Side-chain swaps in a nanobody against a CPCC family protein

The target is a CPCC family cysteine-rich protein from Bacillaceae.

Target sequence: MQRTQCPCCKCLTLEERGNDDICIVCDWEDDGQDDPYADKVYGGPNGEYSLSQARENFKAHGTMYNKLEYKPSAKEEEIKSLLINTYKKLDFDKYIKKEEAWKEILYYEEALRNERYSSDI

Starting nanobody, numbered sequentially along the chain: QLQLVESGGGLVQAGGSLRLSCTASGRAYYMGWFRQGPGKEREFVASIYWSDGSTYYADSVKGRFTISRDNAKNTLYLQMNSLKSEDTAVYYCAKINPFNMDVESYSVSDVSVWGKGTRVTVSS

Modelled complex:
Amino acid sequence: MQRTQCPCCKCLTLEERGNDDICIVCDWEDDGQDDPYADKVYGGPNGEYSLSQARENFKAHGTMYNKLEYKPSAKEEEIKSLLINTYKKLDFDKYIKKEEAWKEILYYEEALRNERYSSDI
Amino acid sequence: QLQLVESGGGLVQAGGSLRLSCTASGRAYYMGWFRQGPGKEREFVASIYWSDGSTYYADSVKGRFTISRDNAKNTLYLQMNSLKSEDTAVYYCAKINPFNMDVESYSVSDVSVWGKGTRVTVSS
């Protein structure tokens, strides 16, 4: 599995940087923004959010959005928290086999997609 | 709003044990304990993830303290063994936001809800 870190949440959710992919964890659309220019608001797909604001929002709420715009179900937050914890265990080398970590990551990512789809019905 | 109520603090001699409890008024999927010693900043002690039971401990308490939970009662426990005078502190139950990818242990800035605290005094 070859992935790169999302510049907002640092989870390995992106296939490559700057390809307009949306991070499944924090919802940041990666238009190539990064340090040292994280404080600038560029507009575009991330609207009024700078990367710095998105990072602060993620640490506070689990998404790039402020709390008024983001209201996930309790189930969605639970799945996201499990996914983030699995990425963290991978980053801190808590797995005997990295393949098991990726199996869990892919499981929780699919669960998160399914929960979001069910909420839209 | 979620409310956290600690109990079980008291006076104990060095080498002794105490068990702290924290009852939550609702679901809290990532919780832990912090403490603040005299003249010190509040610091992380231990945390637990309710669904899979994953735990983290500050190095200063590892091997002596055990965090656990009873999900049916929404109750968090901290078993403190082999207590030392430096464990004297007010202990706080906390709901922790687990979103900071940069650290294994959390800081006060990661806490969304605090309990009122329970005092533990370890005498020599």
């Amino acid at each position: 599995m070859q992935r790169t870190q999302c510049p907002c949440c640092k989870c390995l959710t992106l296939e490559e940087r700057g390809n307009d992919d949306i991070c499944i964890v924090c919802d940041w659309e990666d238009d190539g923004q990064d340090d040292p220019y994280a404080d600038k608001v560029y507009g575009g797909p991330n609207g009024e959010y700078s990367l710095s604001q998105a990072r602060e929002n993620f640490k506070a709420h689990g998404t790039m959005y402020n709390k008024l715009e983001y209201k996930p179900s309790a189930k969605e937050e639970e799945i996201k928290s499990l996914l983030i914890n699995t990425y963290k265990k991978l980053d801190f080398d808590k797995y005997i086999k990295k393949e098991e970590a990726w199996k869990e990551i892919l499981y929780y990512e699919e669960a998160l997609r399914n929960e979001r789809y069910s909420s839209d019905i | 709003q979620l409310q956290l109520v600690e109990s079980g603090g008291g006076l104990v001699q060095a080498g002794g044990s105490l068990r702290l409890s924290c009852t939550a008024s609702g679901r809290a999927y990532y919780m832990g304990w912090f403490r603040q010693g005299p003249g010190k900043e509040r610091e992380f002690v231990a945390s637990i993830y309710w669904s899979d039971g994953s735990t983290y401990y500050a190095d200063s308490v590892k091997g002596r303290f055990t965090i656990s939970r009873d999900n049916a009662k929404n109750t968090l426990y901290l078993q403190m063994n082999s207590l030392k005078s430096e464990d004297t502190a007010v202990y706080y139950c906390a709901k922790i936001n687990p979103f900071n990818m940069d650290v294994e242990s959390y800081s006060v800035s990661d806490v969304s809800v605090w309990g009122k605290g329970t005092r533990v005094t370890v005498s020599s």

All structures and outcomes described here are computed predictions, and none has been measured.

1. The first variant makes the swap M101I. The starting nanobody has no reliable placement on the target, so its Met101 has no assignable partners. The variant ranks worse. Ile101 is branched and less flexible than methionine, but the placement stays uncertain and offers no explanation. The starting sequence remains the working design.

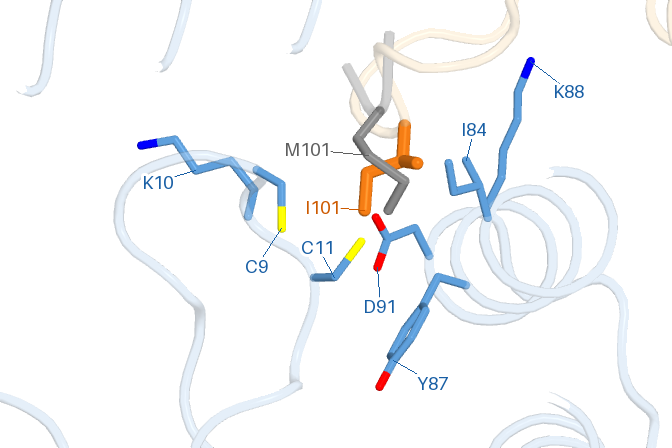
M101I, with the old side chain in gray, the new one in orange, and target residues including Ile84, Tyr87 and Lys88 in blue. The close-ups each come from a single predicted structure, whose polar contacts are dashed; the discussion ignores those that don't recur across predictions.

2. S51T, N97F and D102E come together, again at positions without defined contacts. The combination is computed to be unfavorable. All three side chains grow, yet no dependable binding mode emerges, and the loss cannot be traced to any one of them.

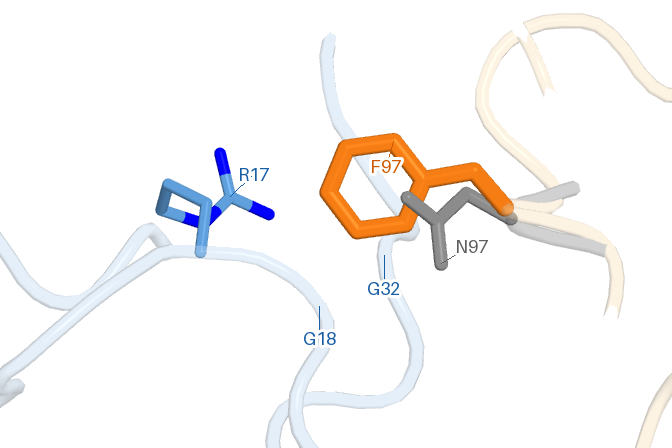
N97F near target Arg17, Gly18 and Gly32, with the old binder overlaid on the new pose.

3. D52S replaces the binder's Asp52, whose partners are likewise unknown, with a small neutral residue. It ranks worse than the working design. With neither version clearly docked, contacts cannot tell us why.

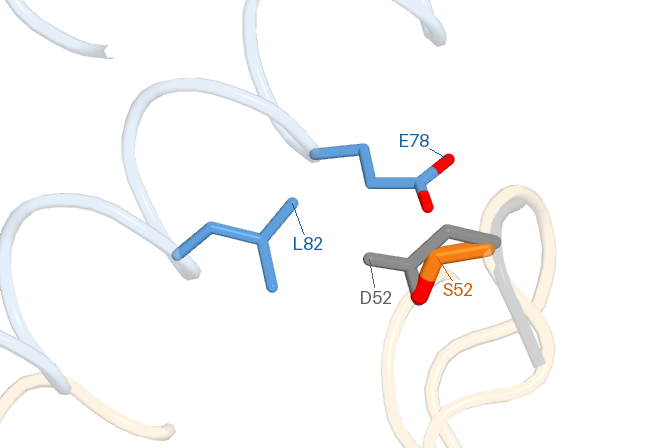
D52S near target Glu78 and Leu82, with the old binder overlaid on the new pose.

4. This variant combines S54D, M101I and D102F, at binder positions that have no established contacts. It ranks far better and becomes the working design, carrying all three swaps forward. The nanobody now has a well-defined site. Its Asp54 lies against target Lys89 and Lys94, forming a salt bridge with the latter. Ile101 meets target Phe58, Ile84 and Lys88 and makes a backbone hydrogen bond to that lysine, while Phe102 nestles among target Lys10, Cys11, Tyr87, Lys88 and Asp91. Plausibly, the two hydrophobic side chains bury nonpolar surface, including lysine carbon chains, while the acid complements nearby positive charge. M101I alone is unfavorable in variant 1, so the credit goes to the combination.

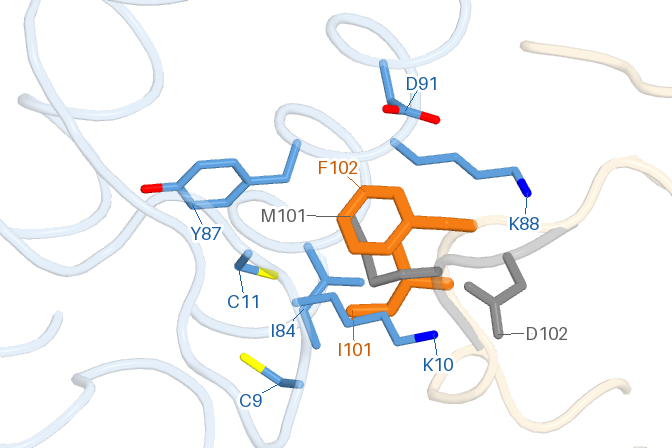
M101I and D102F with target Lys10, Cys11, Ile84, Tyr87, Lys88 and Asp91.

5. F102Y adds a hydroxyl to the binder ring that touches target Lys10, Cys11, Tyr87, Lys88 and Asp91. The swap is computed to be strongly unfavorable. The nanobody can no longer be placed reliably, which suggests that this niche lacks either room or a hydrogen-bond partner for the hydroxyl. Even a conservative swap can be costly in close surroundings.

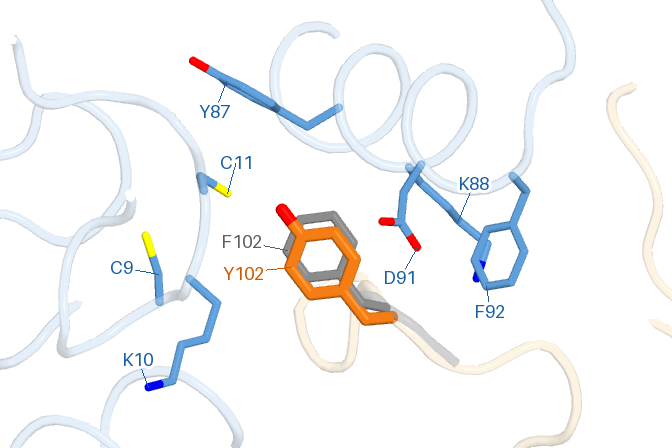
F102Y among target Lys10, Cys11, Tyr87, Lys88, Asp91 and Phe92.

6. Y56L puts leucine in place of the binder's Tyr56, which rests against target Lys88, Phe92 and Lys94. The variant ranks far worse, and its docking becomes uncertain. Leucine is hydrophobic, but it probably cannot replace a broad, flat ring lying against a phenylalanine and two long lysine chains.

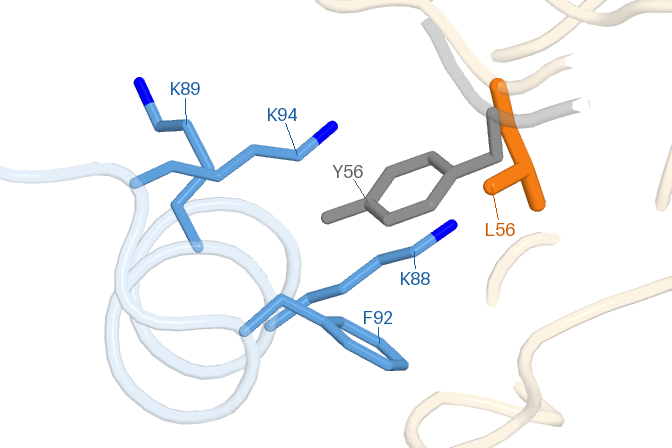
Y56L beside target Lys88, Lys89, Phe92 and Lys94.

7. Next come Y49L, S51K and F99M. In the working design, Tyr49 hydrogen-bonds to target Ser81 and to the backbone of Ser81 and Leu82, and leans on Leu82 and Asn85. Binder Ser51 grazes target Leu82, and Phe99 covers target Phe58, Lys59, His61, Gly62 and Ile84. Together the swaps rank far worse, leaving no trustworthy arrangement of the complex. Losing two interface rings is a likely cause, although the long, charged Lys51 could also contribute.

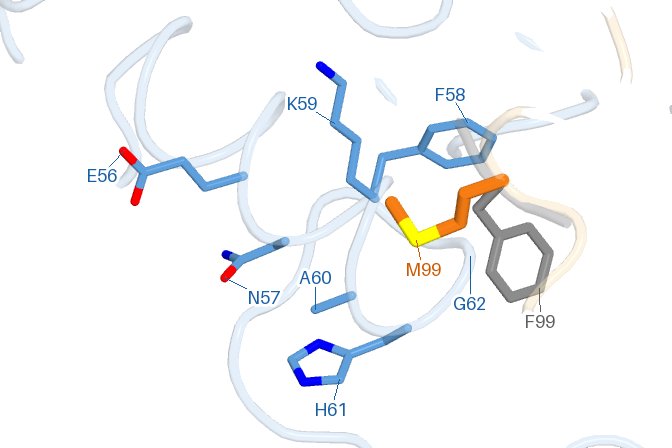
F99M near target Phe58, Lys59, His61 and Gly62, with the variant superimposed on the earlier design's pose.

8. I101F, F102D and V103A alter consecutive binder residues. Ile101 contacts target Phe58, Ile84 and Lys88, Phe102 occupies the niche by target Cys11, Tyr87 and Asp91, and Val103 makes a backbone hydrogen bond to target Lys88. This set is computed to be very unfavorable, and no clear binding mode survives. Returning to Asp102 may sacrifice packing and bring an acid close to the target's Asp91, while Phe101 may be too bulky. These effects cannot be separated.

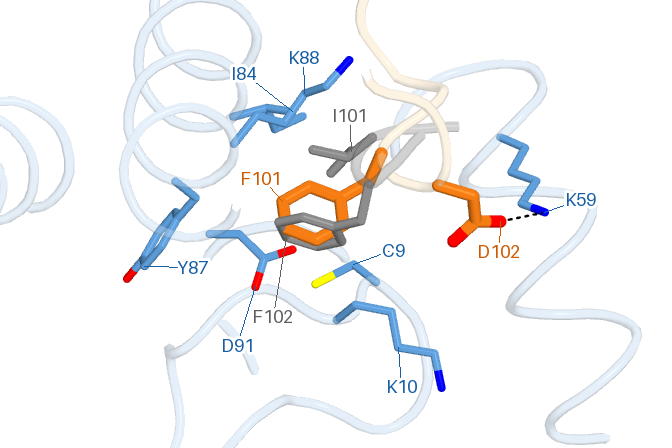
I101F and F102D with target Lys10, Lys59, Ile84, Tyr87, Lys88 and Asp91.

9. The swaps here are Y29K, S51L and D54T. Binder Tyr29 lies against target Glu78 and Ser81, Ser51 brushes target Leu82, and Asp54 touches target Lys89 and pairs with Lys94. The result ranks far worse. The nanobody is modelled in a different pose, where its Lys29 contacts target Ile22 and hydrogen-bonds to Asn46, Tyr65 and the backbone of Asp27. Leu51 only just reaches target Tyr65, and Thr54 has no consistent partner. The new hydrogen bonds apparently do not make up for the interface left behind.

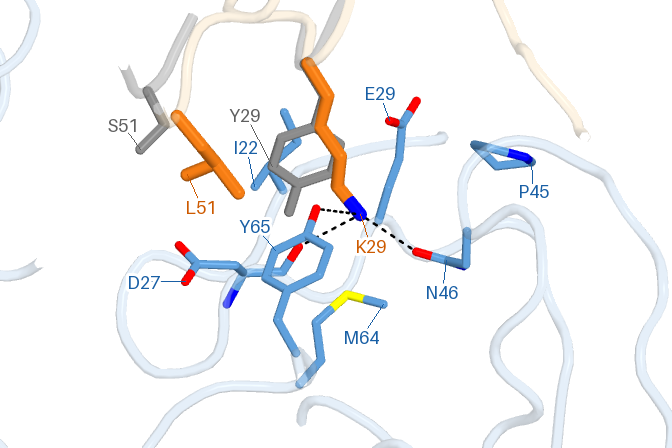
Y29K and S51L near target Ile22, Asp27, Asn46 and Tyr65, with the old binder overlaid on the new pose.

10. Y49F removes the hydroxyl from binder Tyr49, a residue that hydrogen-bonds to target Ser81 and the Ser81 and Leu82 backbone while contacting Leu82 and Asn85. The variant ranks better, so Phe49 joins the working design. Its ring sits against target Ser81, Leu82 and Asn85 without those hydrogen bonds. The ring therefore seems to be the useful part. A hydroxyl must shed water to enter an interface, and its bonds here may not repay that cost.

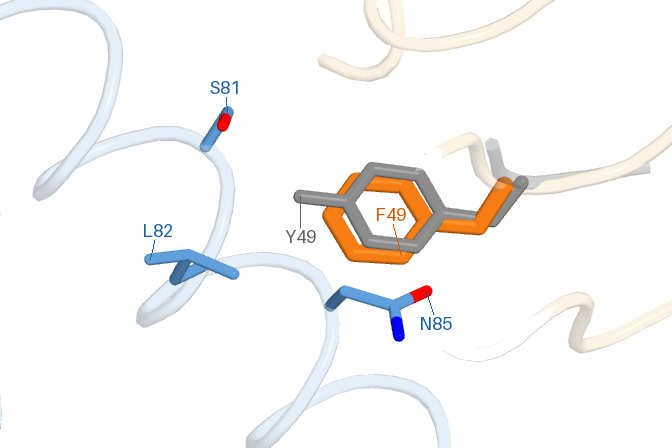
Y49F beside target Ser81, Leu82 and Asn85.

11. F49D, S51Y and N97I are applied together. Binder Phe49 rests on target Ser81, Leu82 and Asn85, whereas Ser51 has only marginal contact with target Leu82, as does Asn97 with target Lys59 and Ala60. The trio is computed to be highly unfavorable, with no dependable placement. A short, charged aspartate is probably a poor substitute for the ring at 49, though crowding by Tyr51 or an effect of Ile97 is also possible.

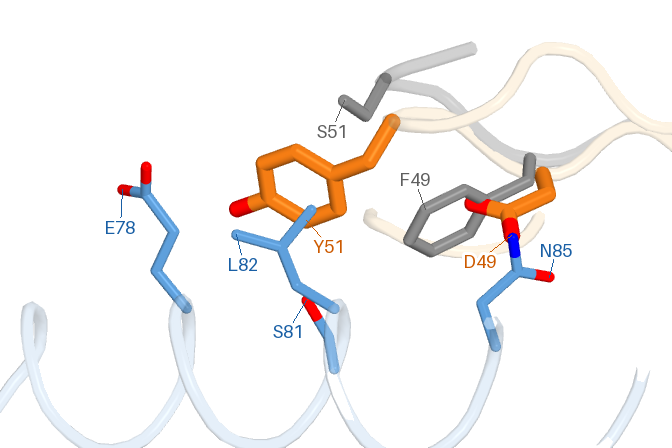
F49D and S51Y near target Glu78, Ser81, Leu82 and Asn85, with the variant superimposed on the earlier design's pose.

12. This variant carries Y56E, V103Q and E104T. Beforehand, binder Tyr56 touches target Lys88, Phe92 and Lys94, Val103 has its backbone hydrogen bond to target Lys88, and Glu104 adjoins target Phe92. It ranks far worse and has no well-defined site. Glutamate might seem suited to the nearby lysines, but the result fits variant 6 in suggesting that position 56 needs its ring. The other two swaps may add to the loss.

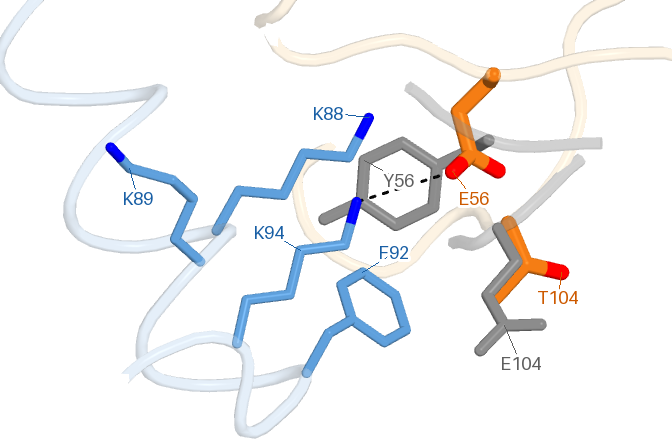
Y56E and E104T with target Lys88, Lys89, Phe92 and Lys94.

13. Y29V, D54N and F99S reach into all three binding loops. Binder Tyr29 now contacts target Glu77, Glu78 and Ser81, Asp54 meets target Lys89 and Lys94, and Phe99 covers the target patch around Phe58 and Ile84. The computed effect is strongly unfavorable, and new contacts cannot be assigned with confidence. Two rings and a salt-bridging charge disappear at once, and any of these losses could be responsible.

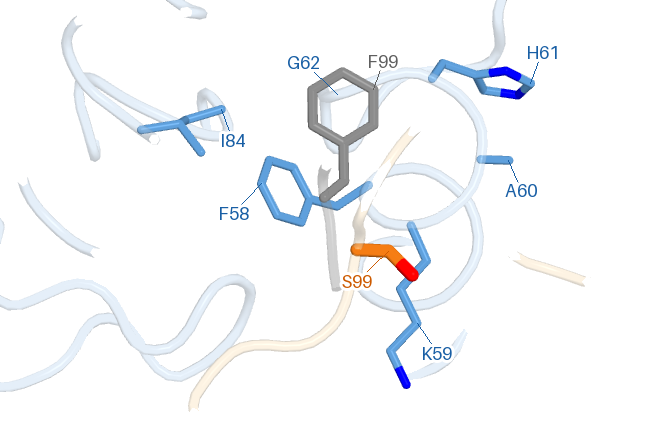
F99S near target Phe58, Lys59, His61, Gly62 and Ile84, with the variant superimposed on the earlier design's pose.

14. N100D puts a negative charge at binder position 100, where asparagine only skims target Lys59. The ranking is essentially unchanged, and the working design keeps Asn100. Asp100 does settle against Lys59 in a salt bridge, and binder Trp50 gains contact with target Leu82. One reading is that the attraction roughly cancels the cost of drawing two charges away from water.

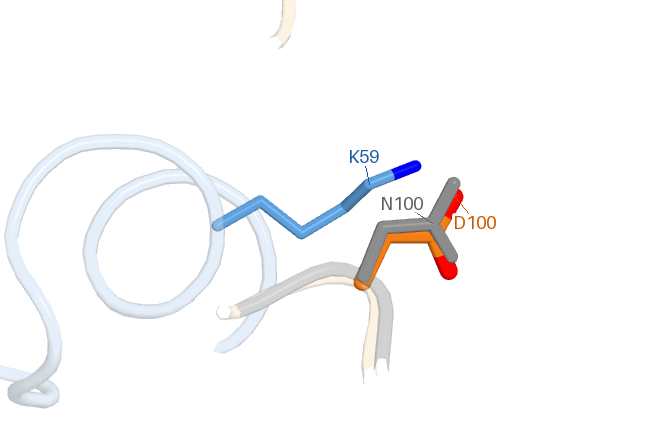
N100D beside target Lys59.

15. D54W puts a large aromatic residue in place of binder Asp54, which touches target Lys89 and forms a salt bridge with Lys94. This swap ranks worse. Trp54 lies against target Lys89 and Asp93, but the salt bridge is gone. Binder Thr55 also loses its backbone hydrogen bond to target Lys94, and Tyr56 loses contact with target Phe92 and Lys94. The aspartate probably helps hold that lysine where the neighboring binder residues can engage it.

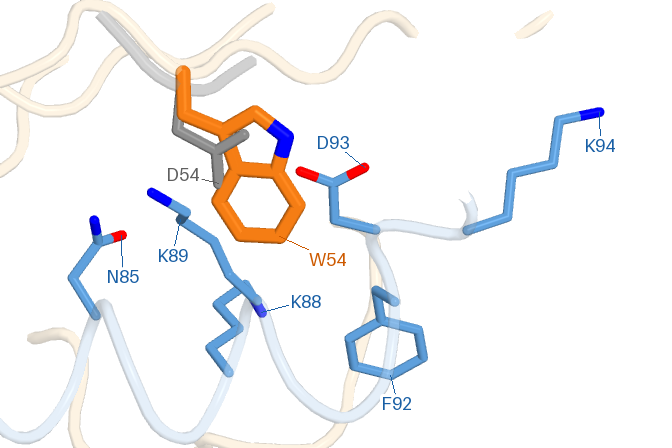
D54W with target Lys88, Lys89, Phe92, Asp93 and Lys94.

The best design overall is variant 10, which carries Y49F, S54D, M101I and D102F. It ranks far better than the starting nanobody, and its interface is predicted with confidence.

Final sequence: QLQLVESGGGLVQAGGSLRLSCTASGRAYYMGWFRQGPGKEREFVASIFWSDGDTYYADSVKGRFTISRDNAKNTLYLQMNSLKSEDTAVYYCAKINPFNIFVESYSVSDVSVWGKGTRVTVSS

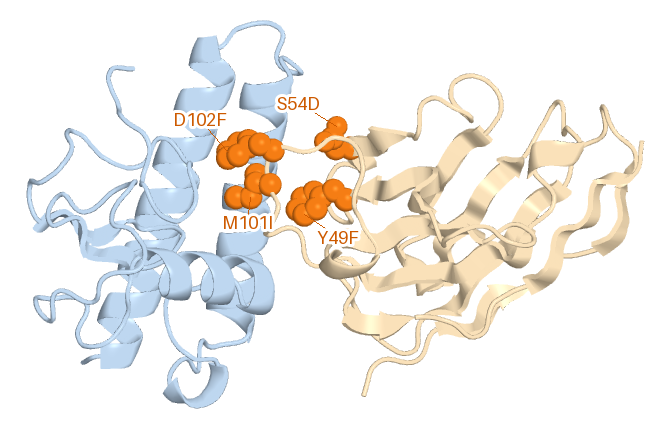
The whole final complex, with the target in pale blue, the binder in pale orange, and the side chains from Y49F, S54D, M101I and D102F as orange spheres.

Against this target, the predictions favor a binder with a hydrophobic center. Phe99 and Ile101 cover target Phe58 and Ile84, and Phe102 fits beside target Cys11 and Tyr87. Further rings extend the interface, with Phe49 on target Leu82 and Asn85, Tyr56 on target Phe92 and its neighboring lysines, and Tyr29 by target Glu78. Single swaps support phenylalanine over tyrosine at 49 and 102, and tyrosine over leucine at 56. The case for the residues at 29, 99 and 101 rests on modelled contacts and combined swaps.

Around these residues, the predictions favor complementary charge, most clearly a small acid at binder position 54 facing target Lys94. The model also pairs binder Asp52 with target Lys89 and binder Arg27 with target Glu78, while target Lys88 hydrogen-bonds with binder Ile101, Val103 and Tyr106. For predicted binding, avoid trading interface rings for aliphatic or polar side chains, adding a hydroxyl at 49 or 102, or replacing the acid at 54 with bulk. An extra salt bridge, such as the one at position 100, should not be expected to help automatically.